Nanobody mutations at a helix and strand site on a universal stress protein

A tryptophan projecting from a helix was the most distinctive residue of the site on the target, a universal stress protein from Nitrososphaera sp. The site ran along that helix and onto a neighboring strand. All structures and binding outcomes described here came from computation, and none was measured.

Target sequence: MKRPYTILVAVDQSENAKRALKTAIWLAKSTGARLIAVHVVPPPPVAEGVAPTTLERLEKAYLSMGSRILADLAWEAGTKHGFKIETLLETGDAREKILAAAKENSADIIVIGSRGMGRIGRLLLGSVSQSVVQNARIPVLVVK

Starting nanobody sequence: EVQLVESGGGLVQAGGSLRLSCVASGITLGDDMKAWYRQPPGNERDWVATIQRGRAFYADSVKGRFTVSRDNAKNTLYLQMNSLEPEDTATYYCWDNVYNIWGQGTLVTVSS

Co-folded model of the target and the binder:
Amino acid sequence: MKRPYTILVAVDQSENAKRALKTAIWLAKSTGARLIAVHVVPPPPVAEGVAPTTLERLEKAYLSMGSRILADLAWEAGTKHGFKIETLLETGDAREKILAAAKENSADIIVIGSRGMGRIGRLLLGSVSQSVVQNARIPVLVVK
Amino acid sequence: EVQLVESGGGLVQAGGSLRLSCVASGITLGDDMKAWYRQPPGNERDWVATIQRGRAFYADSVKGRFTVSRDNAKNTLYLQMNSLEPEDTATYYCWDNVYNIWGQGTLVTVSS
Repeated sequence: MKRPYTILVAVDQSENAKRALKTAIWLAKSTGARLIAVHVVPPPPVAEGVAPTTLERLEKAYLSMGSRILADLAWEAGTKHGFKIETLLETGDAREKILAAAKENSADIIVIGSRGMGRIGRLLLGSVSQSVVQNARIPVLVVK
Repeated sequence: EVQLVESGGGLVQAGGSLRLSCVASGITLGDDMKAWYRQPPGNERDWVATIQRGRAFYADSVKGRFTVSRDNAKNTLYLQMNSLEPEDTATYYCWDNVYNIWGQGTLVTVSS
């Protein structure tokens, strides 16, 4: 029995994530794979004396921003690349939620952007991409 | 033929309300992402709201005034717009991610 390939790409508004998405779309189109774009919204920072209703409003604002990011990326994929992407919005620690999303969706590969260049001649991975590379049990493609 | 048809736009005074409809034909609207966008005169399109799997999200500029919903039996997506402001003047489009389609839009004009 074979099943369609599933690619999971982690996205945000960074240029690194946009390049990762573009590469993931190219792979998905070339292979006939299904593509899931996941965005993980961090919990709002907790500060002393903040009312529960204020935290609730902040949480909703973060989720709305994440929903906009995914909607805009899905629109662009459809209109400019002729490709449907599935979207997934999660709340929590990106290092954990990306791996969980890959497992829950039976992803065959994770695509993720690097977090830029730290020193001349070396690629510096961000904390999320480093954690995903170290802890994933499936192939990870890091897009620079 | 697969299409989305927006309706319910018109001229309204500031403070008024309108309910936009987006009727799908040739397809069944599912739980995948659907969105409302708007394009003010002379400006780029702007995201208004998203509904996916029963969760709705809104741009800050419309939060608390606009509500997105859907009626599966009527195969229709709605945008309820309350407390309209002149800045809400735009052509409003619904969009379905699965089929990557949108209609001709419906014009909303809010006078001061």

Residues were numbered sequentially along each chain, without an antibody numbering scheme. In the starting model, the tryptophan, target W75, lay against binder R45, W95 and W102. Further along the helix, target R68 formed a salt bridge with binder D46 and rested against binder W47. Binder Q52 and N97 hydrogen-bonded to the target backbone at T87 and I85, respectively. Each candidate carried one new binder mutation and was compared with the baseline, the best design up to that point.

Candidate 1. F57I, in CDR2, was predicted to be very harmful, and the starting design remained the baseline. The phenylalanine ring had covered target L63, S64, S67 and L89, spanning helix and strand. With the smaller isoleucine, the nanobody could not be placed reliably, so there were no new contacts to explain the loss.

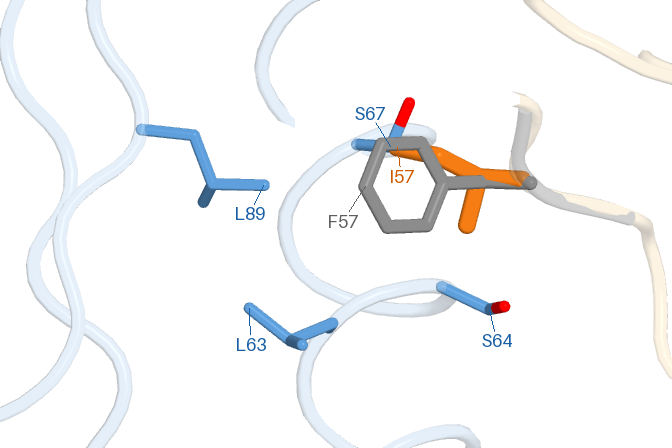
F57I, overlaid on the earlier pose, with the old side chain in gray, the new one in orange and target L63, S64, S67 and L89 in blue. Dashes in these pictures mark polar contacts in a single prediction; only those that persist from model to model count as bonds in the text.

Candidate 2. F57M was also predicted to be very harmful and was dropped. Methionine kept the position hydrophobic but replaced the flat ring with a flexible chain. Again no dependable binding arrangement emerged, leaving the cause uncertain.

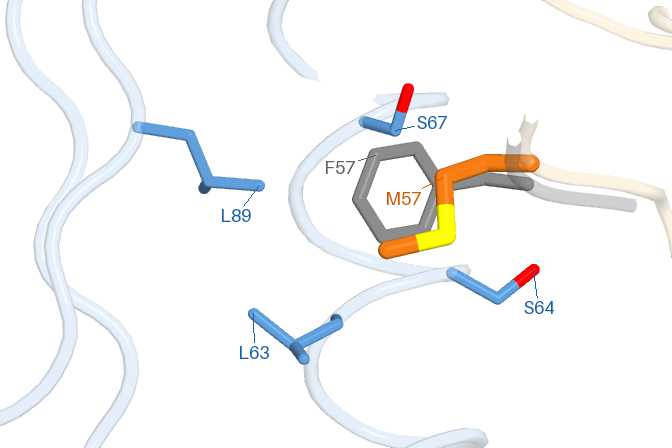
F57M beside target L63, S64, S67 and L89.

Candidate 3. V98E, in CDR3, was predicted to be helpful and entered the baseline. Both valine and glutamate only grazed target K84, while elsewhere binder W47 gained contact with target S67. A negative charge near the lysine may have been favorable, although no salt bridge appeared at this stage.

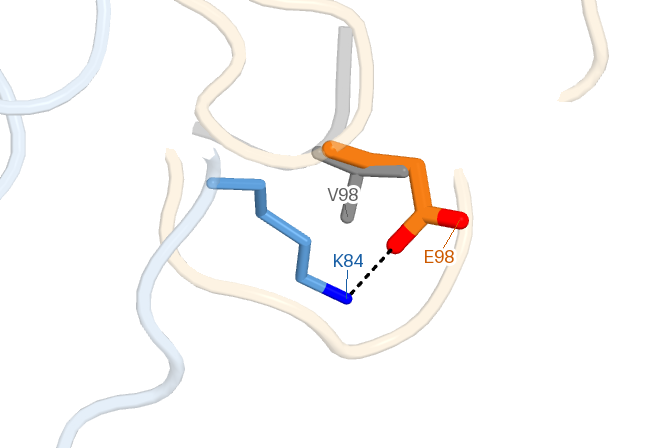
V98E and target K84.

Candidate 4. F57I, now made alongside E98, was predicted to be helpful and was carried forward. Isoleucine kept the ring's contacts with target L63, S64 and S67 but did not reach L89. The same mutation had failed in candidate 1, and only V98E distinguished the two backgrounds. Its effect therefore depended on a residue in another loop, for reasons the contacts did not reveal.

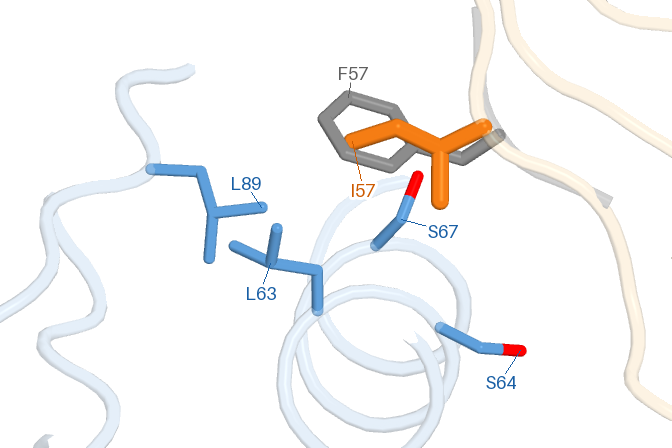
F57I with target L63, S64, S67 and L89.

Candidate 5. The prediction for N97Q, in CDR3, was strongly harmful, so asparagine stayed. Glutamine preserved the hydrogen bond to the backbone of target I85 and added contact with target K84. However, binder Y37 and Q52 lost their hydrogen bonds to the backbone of target D72 and T87, respectively. Accommodating one extra methylene group may have shifted the nanobody enough to disturb bonds elsewhere.

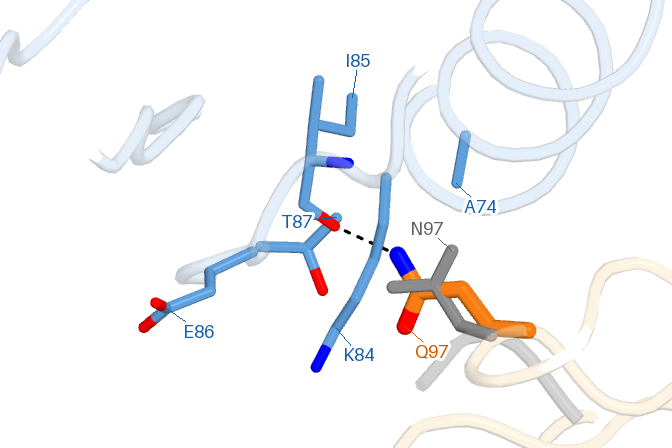
N97Q among target A74, K84, I85, E86 and T87.

Candidate 6. N97P was likewise predicted to be very harmful and was discarded. Asparagine had bonded to the backbone of target I85, whereas the proline variant gave no trustworthy model of the complex. Proline has no side-chain amide and restricts the backbone, and either property could have contributed.

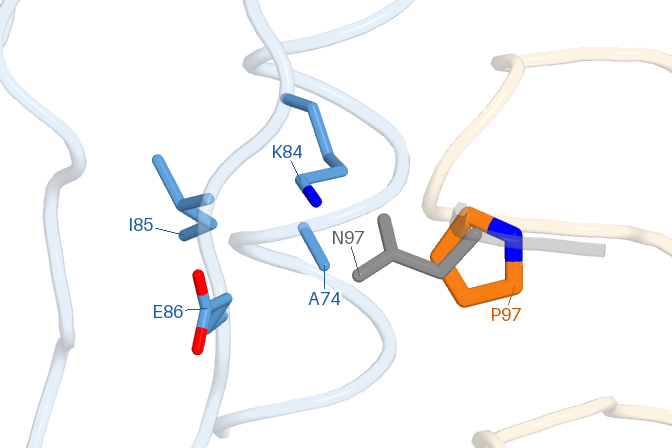
N97P, overlaid on the earlier pose, with target A74, K84, I85 and E86.

Candidate 7. M33L, in CDR1, was predicted to be harmless but offered no gain, leaving the baseline unchanged. Methionine had rested against target A71, while the shorter, branched leucine only skimmed target A71, A74 and T87. This largely nonpolar patch seemed to tolerate a looser hydrophobic fit.

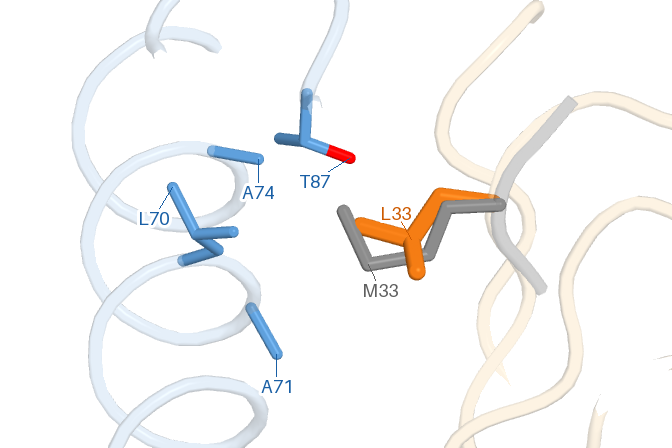
M33L facing target L70, A71, A74 and T87.

Candidate 8. D32S, also in CDR1, came out as very harmful in the prediction and was rejected. Aspartate had made only marginal contact with target K84, and serine made no consistent contact with the target. So small a contact change did not account for so large an effect, though a lost attraction to the lysine may have played a part.

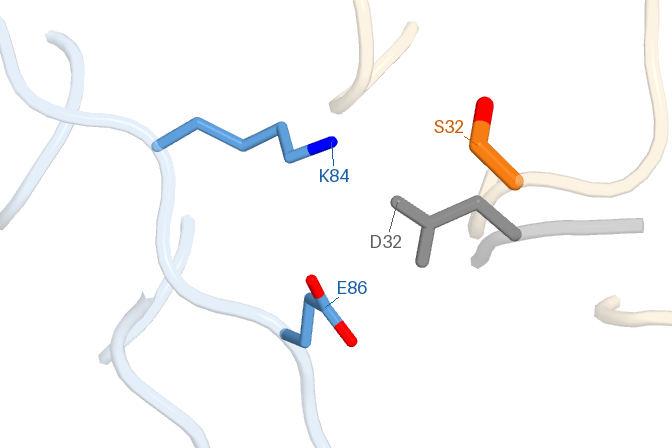
D32S near target K84 and E86.

Candidate 9. R53G, in CDR2, was predicted to be neutral and was not adopted. Arginine had just brushed target L88, glycine had no lasting contact, and binder I57 lost its contact with target S64. Neither interaction appeared essential.

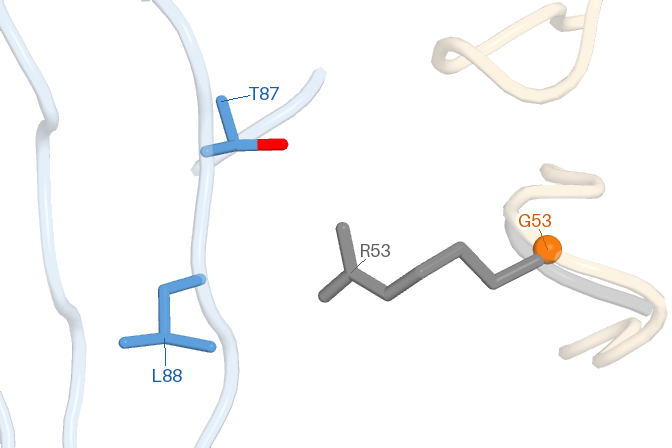
R53G with target T87 and L88.

Candidate 10. Y58E, in CDR2, was predicted to be helpful and joined E98 and I57 in the baseline. Both tyrosine and glutamate hydrogen-bonded to target S64 through their own backbone. Elsewhere, the backbone of binder D60 gained a bond to the same serine, and binder M33 gained contact with target L70. With no new contact from the glutamate side chain, the benefit may have been indirect, perhaps a small adjustment in how the nanobody sat on the helix.

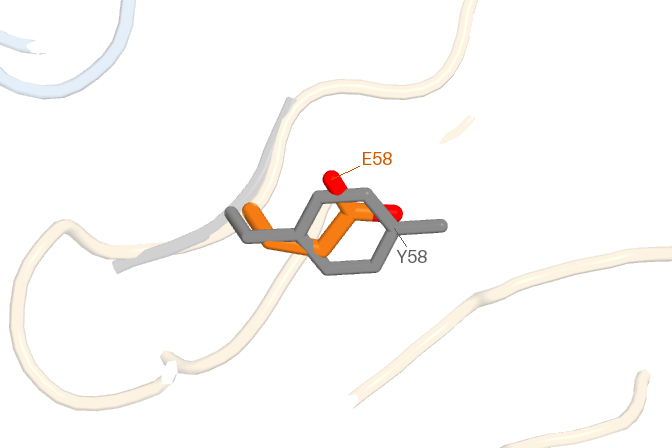
Y58E, with no target residue near enough to be drawn.

Candidate 11. The charge reversal D32K was predicted to be harmful, and aspartate was retained. In the current baseline, D32 formed a salt bridge with target K84. Lysine paired with target E86 instead, but also came close to the positive charge of target R34. Binder I57 gained contact with target L63, while binder M33 lost target L70. Together with D32S, this suggested that the position favored a negative charge, even when another salt bridge was available.

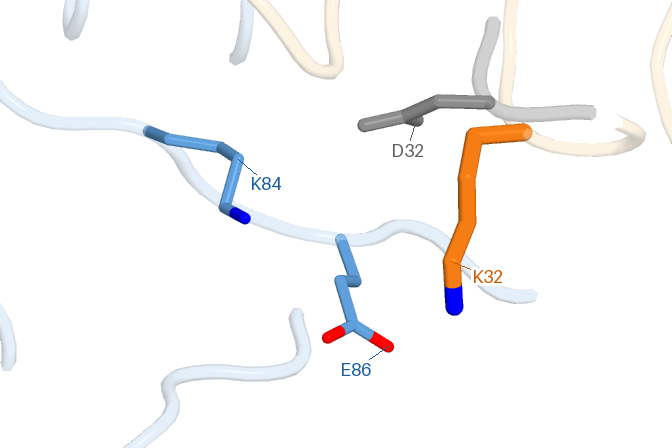
D32K beside target K84 and E86.

Candidate 12. R53F was predicted to be harmless, with no advantage to carry forward. Arginine had by now formed a salt bridge with target E86, and phenylalanine found no stable partner on the target. As with glycine, losing the arginine mattered little, which suggested that this bridge added little net stability.

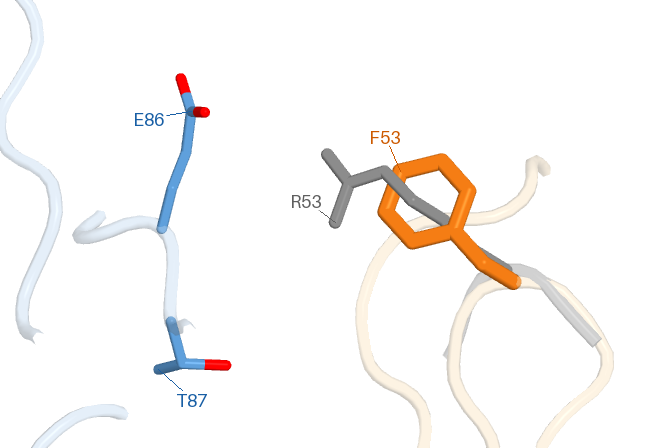
R53F near target E86 and T87.

Candidate 13. The reversion I57F was predicted to be harmful, so isoleucine remained. In this baseline, isoleucine lay against target S67 alone, whereas the ring reached target L63, S64, S67 and L89. Yet binder W47 lost contact with target A71, and binder D60 lost its backbone hydrogen bond to target S64. In this background, the larger side chain may have gained its contacts at the expense of the surrounding fit.

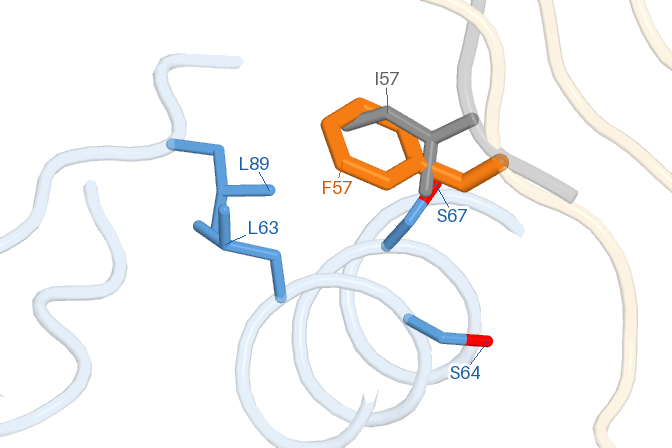
I57F against target L63, S64, S67 and L89.

Candidate 14. For A59G, in CDR2, the predicted effect was neutral, and the baseline stood. Alanine and glycine each made only glancing contact with target S64, so the methyl group appeared dispensable.

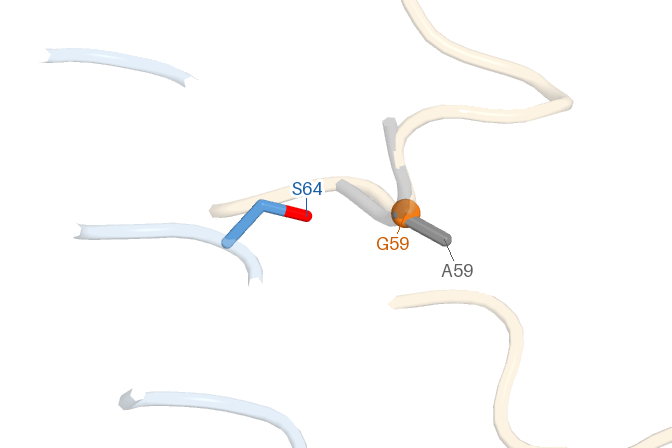
A59G and target S64.

Candidate 15. I57L was predicted to be harmful and was set aside. Leucine contacted target L63 as well as S67, and binder T50 gained a hydrogen bond to target S67. As with phenylalanine, however, the bond from the binder D60 backbone to target S64 disappeared. Isoleucine branches closer to the backbone than leucine, a shape that may have better suited this baseline's position on the helix.

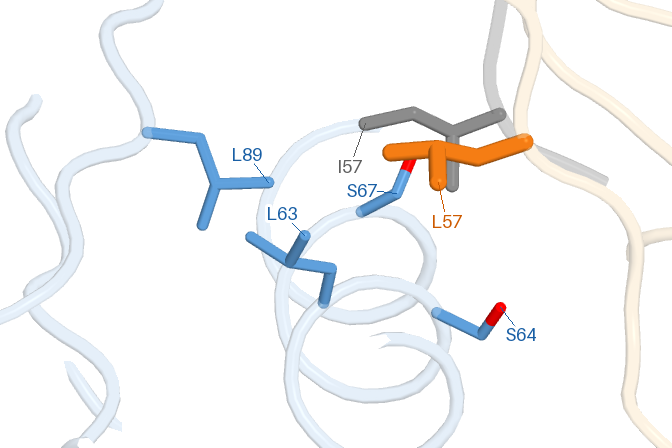
I57L with target L63, S64, S67 and L89.

Candidate 16. R55K, in CDR2, was predicted to be harmless but no improvement, and it was not kept. Arginine had lightly touched target L63 and L89, while lysine kept the charge and made no persistent contact. The position appeared peripheral to the interface.

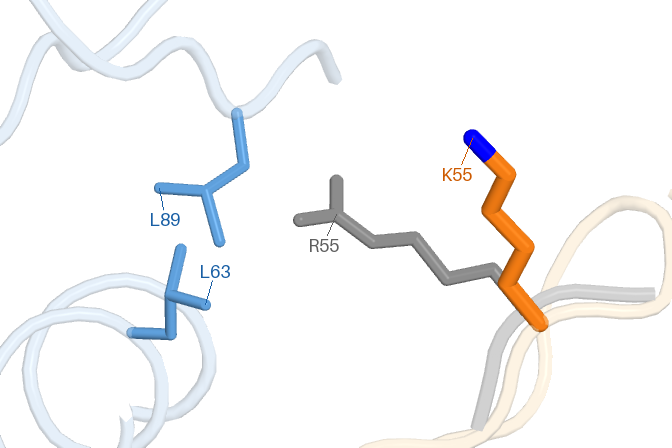
R55K near target L63 and L89.

The best design was candidate 10, which combined F57I, Y58E and V98E. It was predicted to be far better than the starting nanobody, and its interface was modelled with confidence.

Final nanobody sequence: EVQLVESGGGLVQAGGSLRLSCVASGITLGDDMKAWYRQPPGNERDWVATIQRGRAIEADSVKGRFTVSRDNAKNTLYLQMNSLEPEDTATYYCWDNEYNIWGQGTLVTVSS

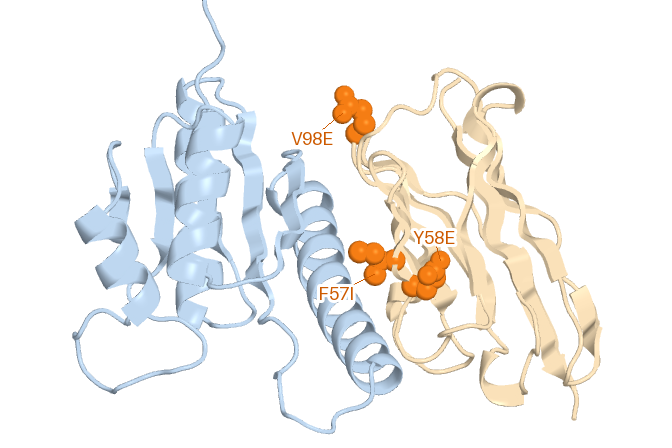
The final complex, with the target in pale blue, the binder in pale orange and the side chains that differ from the start as orange spheres.

Overall, the predictions favored a binder that covered the target helix with large side chains. Binder Y37, R45 and W95 surrounded target W75, binder W47 lay across target S67, R68 and A71, and binder D46 paired with target R68. Small or mid-sized amides at binder Q52, N97 and N100 bonded to the target backbone at T87, I85 and G78. Of these binder positions only 97 was varied, so the roles of the others rested on modelled contacts alone.

Among the varied positions, the predictions favored asparagine at 97 and acidic residues at 32 and 98, both of which formed salt bridges with target K84 in the final model. They also favored glutamate at 58 and, once E98 was present, isoleucine at 57, with the backbones of binder E58 and D60 bonded to target S64. Position 33 accepted methionine or leucine, and positions 53, 55 and 59 tolerated the substitutions tried. The changes to avoid were glutamine or proline at 97, loss of the negative charge at 32, and, at 57, phenylalanine or leucine in the final background and methionine or isoleucine in the starting one. Extra contacts at one residue were not favored when they came with the loss of backbone hydrogen bonds elsewhere.